User: The target is a bacterial YfeK family protein: MLLATLLLAAPVAHAAPSPQAQREIAQLISSLDGSQCRFQRNGSWHDGSDARSHLQRKYDYLLKKNMVDSAEQFIERAASQSSMSGKPYRIQCPGQPEQTAAAWFGARLQALRHRTP

The starting binder is a nanobody: QVQLQESGGGLVQPGSSLRLSCAASGFTFSNYFMHWVRQAPGKGPEWVSSISRDGSATNYATSVKGRFSISRDNPSKTLYLQMNSLRPEDSAVYYCAATSDDGFPEMTDYLEYRGQGTQVTVSS

Predicted complex (target, then binder):
């Protein structure tokens, strides 16, 4: 009992996203590529290809630093707000109201996980 | 052509202050995030500080927070670093750098433009 409690703290230092989390994050990043949605960061609107490239760079950095283990952490740490200015990212897709990128990617992740085989 | 020209470095004693300047040309300065990065002999680049396009957000490395202050003047296309309470471990070449896109402040391999640097040496 006591030995198991002490060991739970140590292994987390080498944590990396599971193969499932990697697939989820790749799908989130690619979801804007080729879309008609627009992505706003720091007051400027970007197309889906620019957004994909931007999010990929932030994800690669988090991977290199061992700072991302899950799709939820990717959304929180990379896709929700500017790490430079603190301003929230926003997304607007045709026929839908503008919303925060955090909300958009959160809903996207839930949709990915609720698909039936 | 893009140019970033740093100035204001020198040899000073511990506890001294220095003010670095960086004159920018060849790009729309107000569209870029600006950064200070330093490199000591035999070490990799170390991010020091960053400032947002309009100057409203600033970020600092833990080692300099509370001692260094980054600022910019967009009309004059100039970036500044006020360095107070200098320590020997602050000795390095200081580079001005720019990115047009957002990223993490500590990303030194993402910099689009970098100047030639100005030497800061803090010794007793």
């Amino acid at each position: 009992m006591l030995l198991a409690t002490l060991l739970l703290a140590a292994p987390v230092a080498h944590a990396a996203p599971s193969p499932q989390a990697q697939r989820e994050i790749a799908q989130l990043i690619s979801s804007l590529d080729g879309s008609q949605c627009r992505f706003q960061r720091n007051g400027s609107w970007h197309d889906g290809s620019d957004a994909r490239s931007h999010l990929q760079r932030k994800y690669d950095y988090l991977l290199k630093k061992n700072m991302v283990d899950s799709a939820e952490q990717f959304i929180e740490r990379a896709a929700s707000q500017s790490s430079m200015s603190g301003k929230p990212y926003r997304i607007q897709c045709p026929g839908q109201p503008e919303q925060t990128a955090a909300a958009w990617f959160g809903a996207r992740l839930q949709a990915l996980r609720h698909r039936t085989p | 052509q893009v140019q970033l020209q740093e100035s204001g470095g020198g040899l000073v004693q511990p506890g001294s202050s220095l003010r670095l300047s960086c004159a920018a040309s060849g790009f729309t300065f107000s569209n870029y995030f600006m950064h200070w990065v330093r490199q000591a002999p035999g070490k990799g680049p170390e991010w020091v500080s960053s400032i947002s396009r309009d100057g409203s957000a600033t970020n600092y490395a833990t080692s300099v927070k509370g001692r260094f202050s980054i600022s910019r003047d967009n009309p004059s296309k100039t970036l500044y670093l006020q360095m107070n309470s200098l320590r020997p471990e602050d000795s390095a070449v200081y580079y001005c750098a720019a990115t047009s896109d957002d990223g993490f402040p500590e990303m030194t391999d993402y910099l689009e433009y970098r100047g030639q640097g100005t030497q800061v040496t803090v010794s007793s």

What is the site like?

Expert: On the target, helices supply H54, R57, K58, Y61, L62 and R77, a strand supplies R41, and loops supply N42, S82 to S85, K87 and Y89. The site thus mixes positive charge with polar and hydrophobic patches. All three nanobody CDR loops reach it. Numbering is sequential along each chain, not an antibody scheme. All structures and changes in binding here come from computation, not experiment.

User: What does the substitution G103L do in the first round?

Expert: It brings a large predicted gain and becomes the baseline. The CDR3 glycine only grazes target S83 and M84, whereas leucine lies against target R57. Binder D101 gains a hydrogen bond to target H54, and binder D102 a salt bridge to target R41. Leucine probably adds buried surface and steadies the loop.

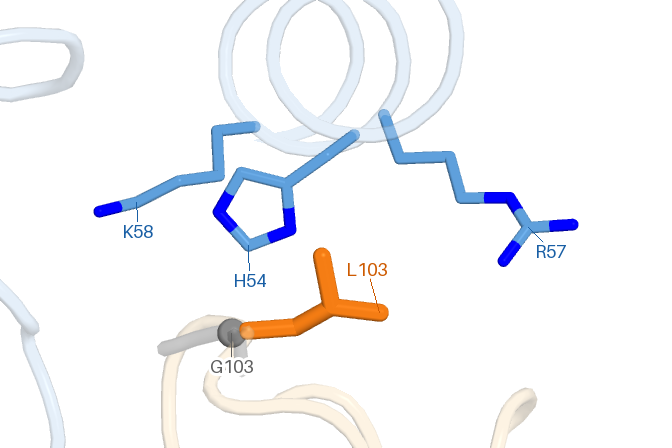
G103L near target H54, R57 and K58, with the old residue gray, the new orange and the target blue. These views use one predicted model apiece and draw its polar contacts as dashes; the description keeps to bonds found in a majority of the models.

User: And E106G with M107E?

Expert: Predicted binding is greatly reduced. Position 106 skims target Y61 either way. Methionine 107 rests on target R57 and Y61, but glutamate keeps only Y61. Binder D102 also loses its salt bridge, and binder N59 its hydrogen bond to the backbone of target M84. Either substitution could be responsible.

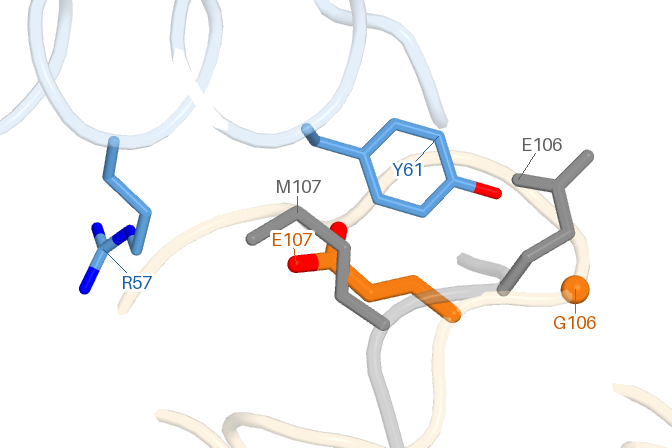
M107E and E106G beside target R57 and Y61.

User: What about D102L with Y110W?

Expert: The pair is far less likely to bind, by the model, and has no reliable placement. In the baseline, D102 pairs with target R41 and hydrogen-bonds to target N42, S82 and Y89, while Y110 lies along target R57. Leucine cannot make those polar bonds, a plausible cause, though tryptophan may contribute.

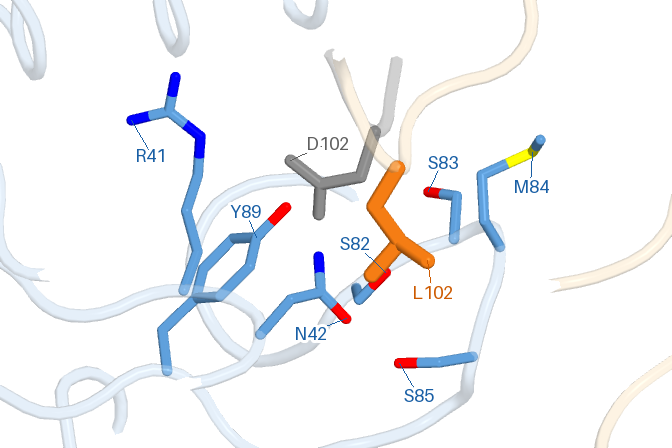
D102L overlaid on the baseline pose, among target R41, N42, S82 and Y89.

User: How do S30K and S52D fare?

Expert: Predicted binding is improved, and both join the baseline. Position 30 in CDR1 has no stable target contact before or after. In CDR2, S52 brushes target M84, while aspartate brushes target S85 and K87. Attraction to that lysine may help, but such faint contacts do not settle the cause.

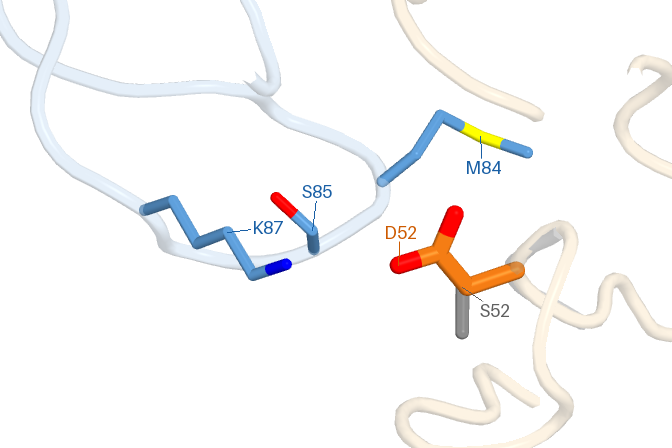
S52D near target M84, S85 and K87.

User: What happens with D52Y?

Expert: It gives a large predicted loss. Tyrosine sits more fully against target S85, and binder D101 gains a salt bridge to target R57, but binder L103 leaves target H54. Removing negative charge near target K87, or adding bulk, may outweigh the new contacts.

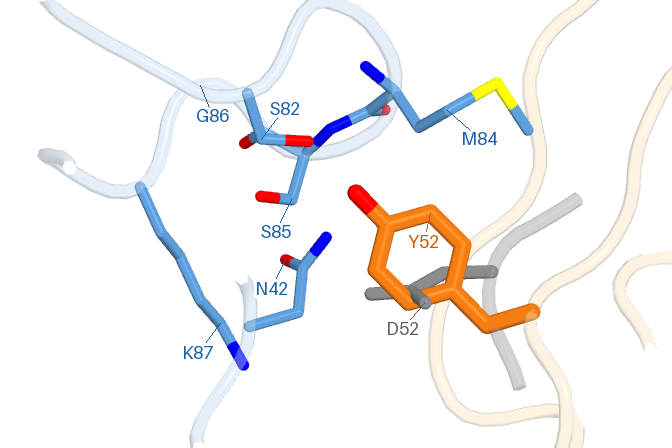
D52Y near target N42, M84, S85 and K87.

User: And N59V with P105A?

Expert: Predicted binding falls sharply. Valine cannot reproduce the hydrogen bond from N59, in CDR2, to the backbone of target M84. In CDR3, proline touches target S83 and M84, alanine only M84. Binder D102 also loses its salt bridge, and new backbone hydrogen bonds from CDR3 apparently do not compensate.

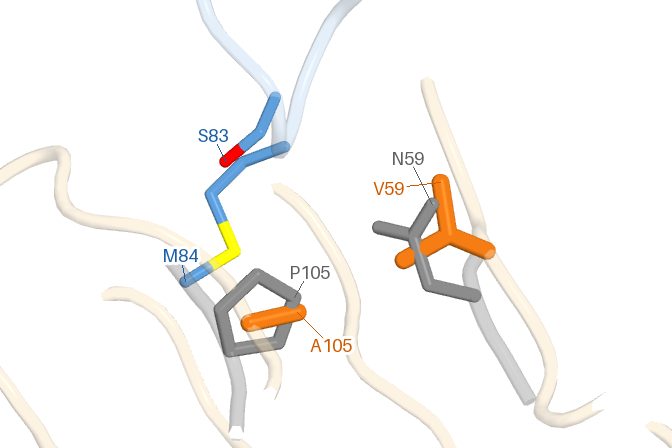
P105A and N59V beside target S83 and M84.

User: What do D101Q and D102Y do?

Expert: The model makes binding much less likely and finds no dependable arrangement. In the baseline, both CDR3 aspartates pair with target R41. The substitutions remove both charges and put a bulky ring where D102 fits among polar groups, which probably suits this patch poorly.

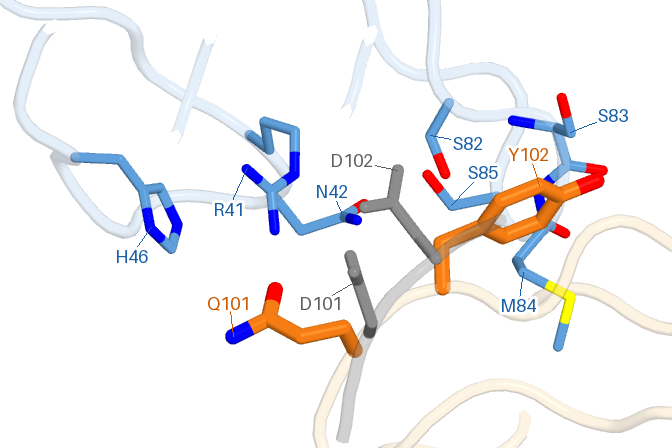
D102Y and D101Q overlaid on the baseline pose, near target R41, N42 and S82.

User: How about S50R with D101Q?

Expert: This round is a predicted loss. Arginine in CDR2 keeps serine's contact with target M84 and adds a hydrogen bond to its backbone. Glutamine trades D101's salt bridge to target R41 and hydrogen bond to target H54 for a hydrogen bond to target R57. Both substitutions make the binder more positive, which may be unfavorable at a basic site.

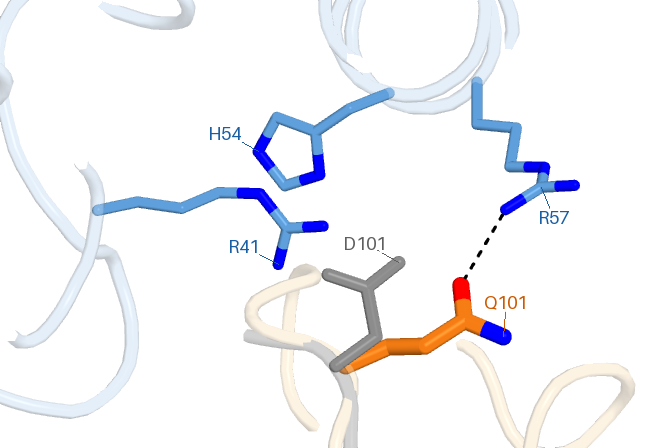
D101Q with target R41, H54 and R57.

User: And R53W with Y110G?

Expert: A large predicted loss follows, and the binder's position becomes uncertain. Baseline R53, in CDR2, rests against target N42 and hydrogen-bonds to its backbone, despite the like charge of target K87 nearby. Tryptophan may forfeit that bond, and glycine has no side chain to replace Y110 against target R57.

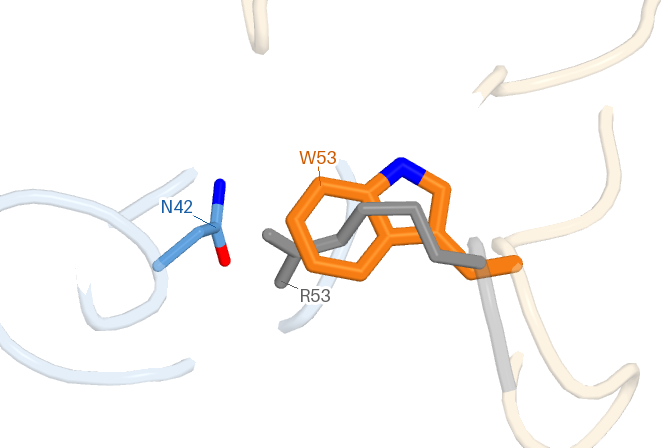
R53W beside target N42.

User: What comes of F33L with Y110Q?

Expert: Predicted binding is much reduced. In CDR1, leucine touches target M84 as phenylalanine does, while glutamine replaces tyrosine's packing on target R57 with a hydrogen bond. Salt bridges appear elsewhere, but binder R53 loses its bond to target N42, and binder L103 and M107 part from target H54 and R57, respectively. Poorer overall fit may be the reason.

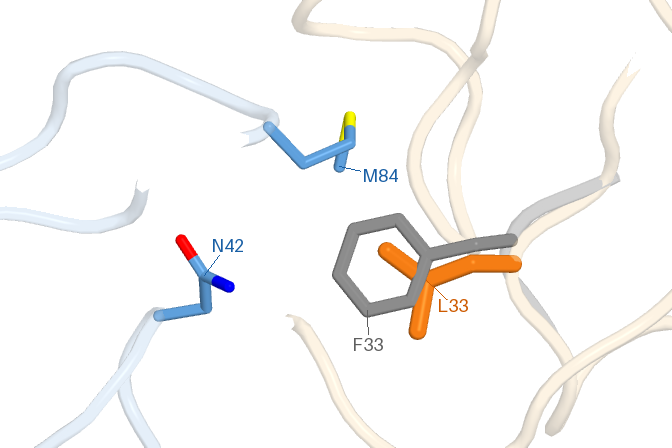
F33L near target N42 and M84.

User: And R53Q with D102S?

Expert: Binding is far less likely, by the model, with no trustworthy pose to inspect. Both replacements are polar, but serine cannot form D102's salt bridge with target R41, and glutamine may not reach target N42 as arginine does. Polarity alone seems insufficient at one or both positions.

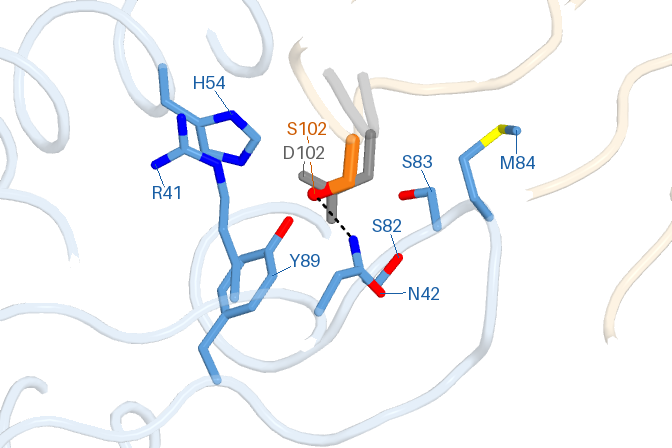
D102S among target R41, N42, S82 and Y89.

User: What about D52E with Y110E?

Expert: Predicted binding is essentially unchanged, so the baseline stays. Position 52 remains acidic and only lightly in contact. Glutamate 110 swaps tyrosine's packing against target R57 for a salt bridge, and binder D101 pairs with that arginine too. Charge pairing may roughly offset the lost ring.

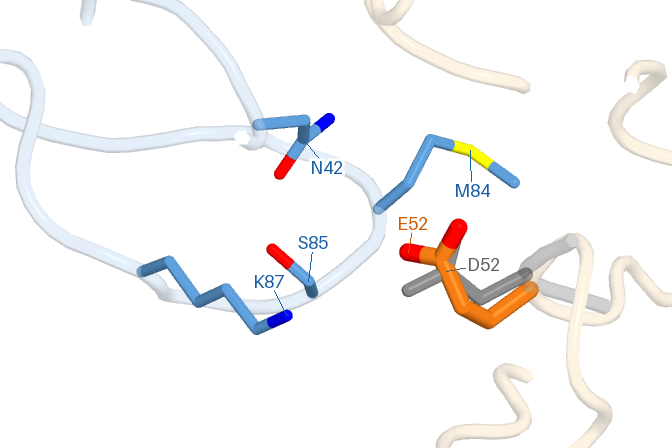
D52E near target N42, M84, S85 and K87.

User: How do Y110T and L111F fare?

Expert: They yield a predicted gain and are carried forward. In CDR3, threonine only just reaches target R57, where tyrosine lies against it, and position 111 has no lasting target contact either way. Binder M107 also leaves target R57. The contacts do not explain the gain, though an effect on loop shape is possible.

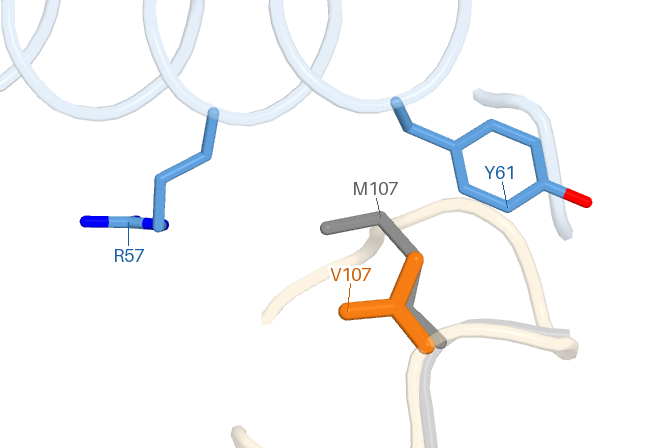
M107V beside target R57 and Y61.

User: For comparison, what does N59I with M107V do on the preceding baseline, without Y110T and L111F?

Expert: It produces a large predicted loss and is not kept. Isoleucine touches target M84 but gives up asparagine's hydrogen bond to its backbone. Valine, shorter than methionine, keeps target Y61 but misses target R57, and binder D102 loses its salt bridge. As with N59V, the missing hydrogen bond is a plausible but unisolated cause.

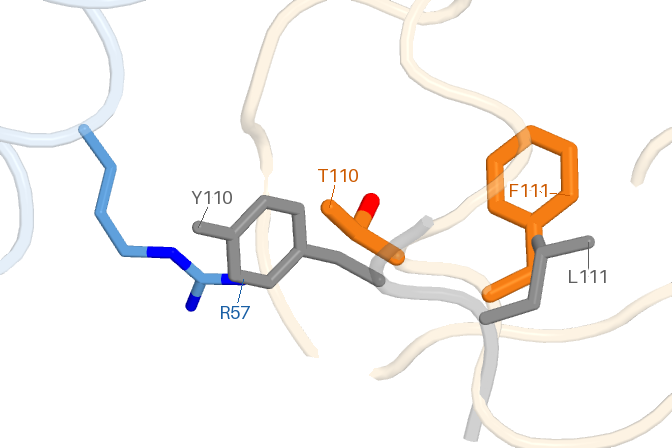
Y110T and L111F with target R57.

User: With Y110T and L111F in place, what do F33Q and D101Q do?

Expert: Predicted binding is greatly reduced. Glutamine 33 still meets target M84. D101, which in this baseline forms a salt bridge with target R57, gives way to a glutamine that only hydrogen-bonds there. Binder D102 also loses its pairing with target R41. The missing ring, charge or both may matter.

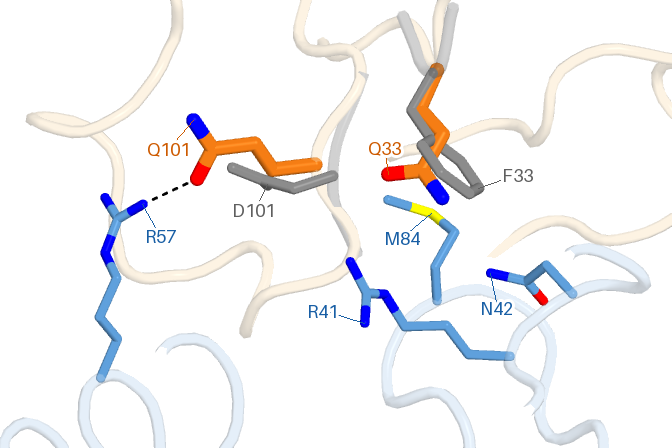
F33Q and D101Q near target R41, N42, R57 and M84.

User: And L103G with T110L?

Expert: The result is a large predicted loss. Glycine gives up leucine's packing against target H54 and R57, leucine 110 finds no stable contact, and binder D102 loses its salt bridge. This mirrors the first round, suggesting that L103 also helps position its neighbor.

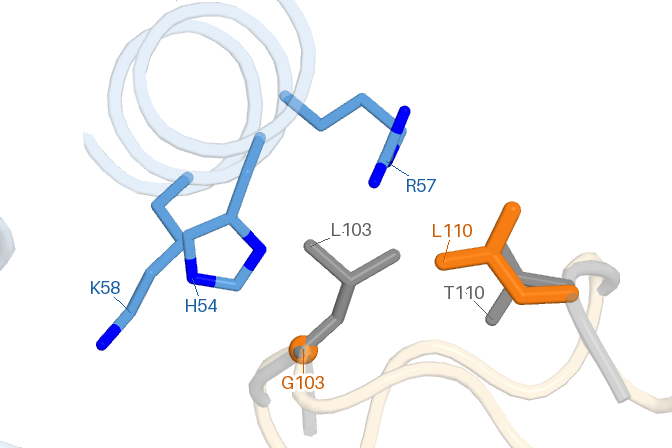
L103G and T110L near target H54, R57 and K58.

User: Which design is best overall?

Expert: The one carrying S30K, S52D, G103L, Y110T and L111F, with a large predicted gain over the start and a confidently modelled interface: QVQLQESGGGLVQPGSSLRLSCAASGFTFKNYFMHWVRQAPGKGPEWVSSIDRDGSATNYATSVKGRFSISRDNPSKTLYLQMNSLRPEDSAVYYCAATSDDLFPEMTDTFEYRGQGTQVTVSS

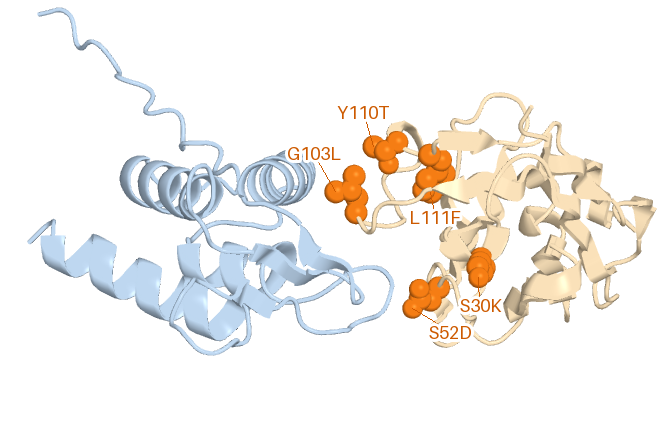
The final complex, with the target pale blue, the binder pale orange and side chains differing from the start as orange spheres.

User: What does this target want from a binder?

Expert: The predictions favor aspartates at binder 101 and 102, facing target R57 and R41, with D102 also hydrogen-bonding to target N42, S82 and Y89. Leucine at 103, against target H54 and R57, is the only gain traced to a single substitution.

Hydrophobic side chains surround these: binder F104 meets target K58, Y61 and L62, binder M107 meets target Y61, and binder F33 and P105 join H35 around target M84. Binder R53 and N59 supply hydrogen bonds to the target backbone. An acid suits binder 52, and 110 need not be aromatic.

The predictions disfavor neutralizing the CDR3 aspartates, glycine at 103, tyrosine at 52 and hydrophobic replacements at 59. Most of this rests on paired substitutions, and binder H35 and F104 are never varied, so individual roles remain inferences.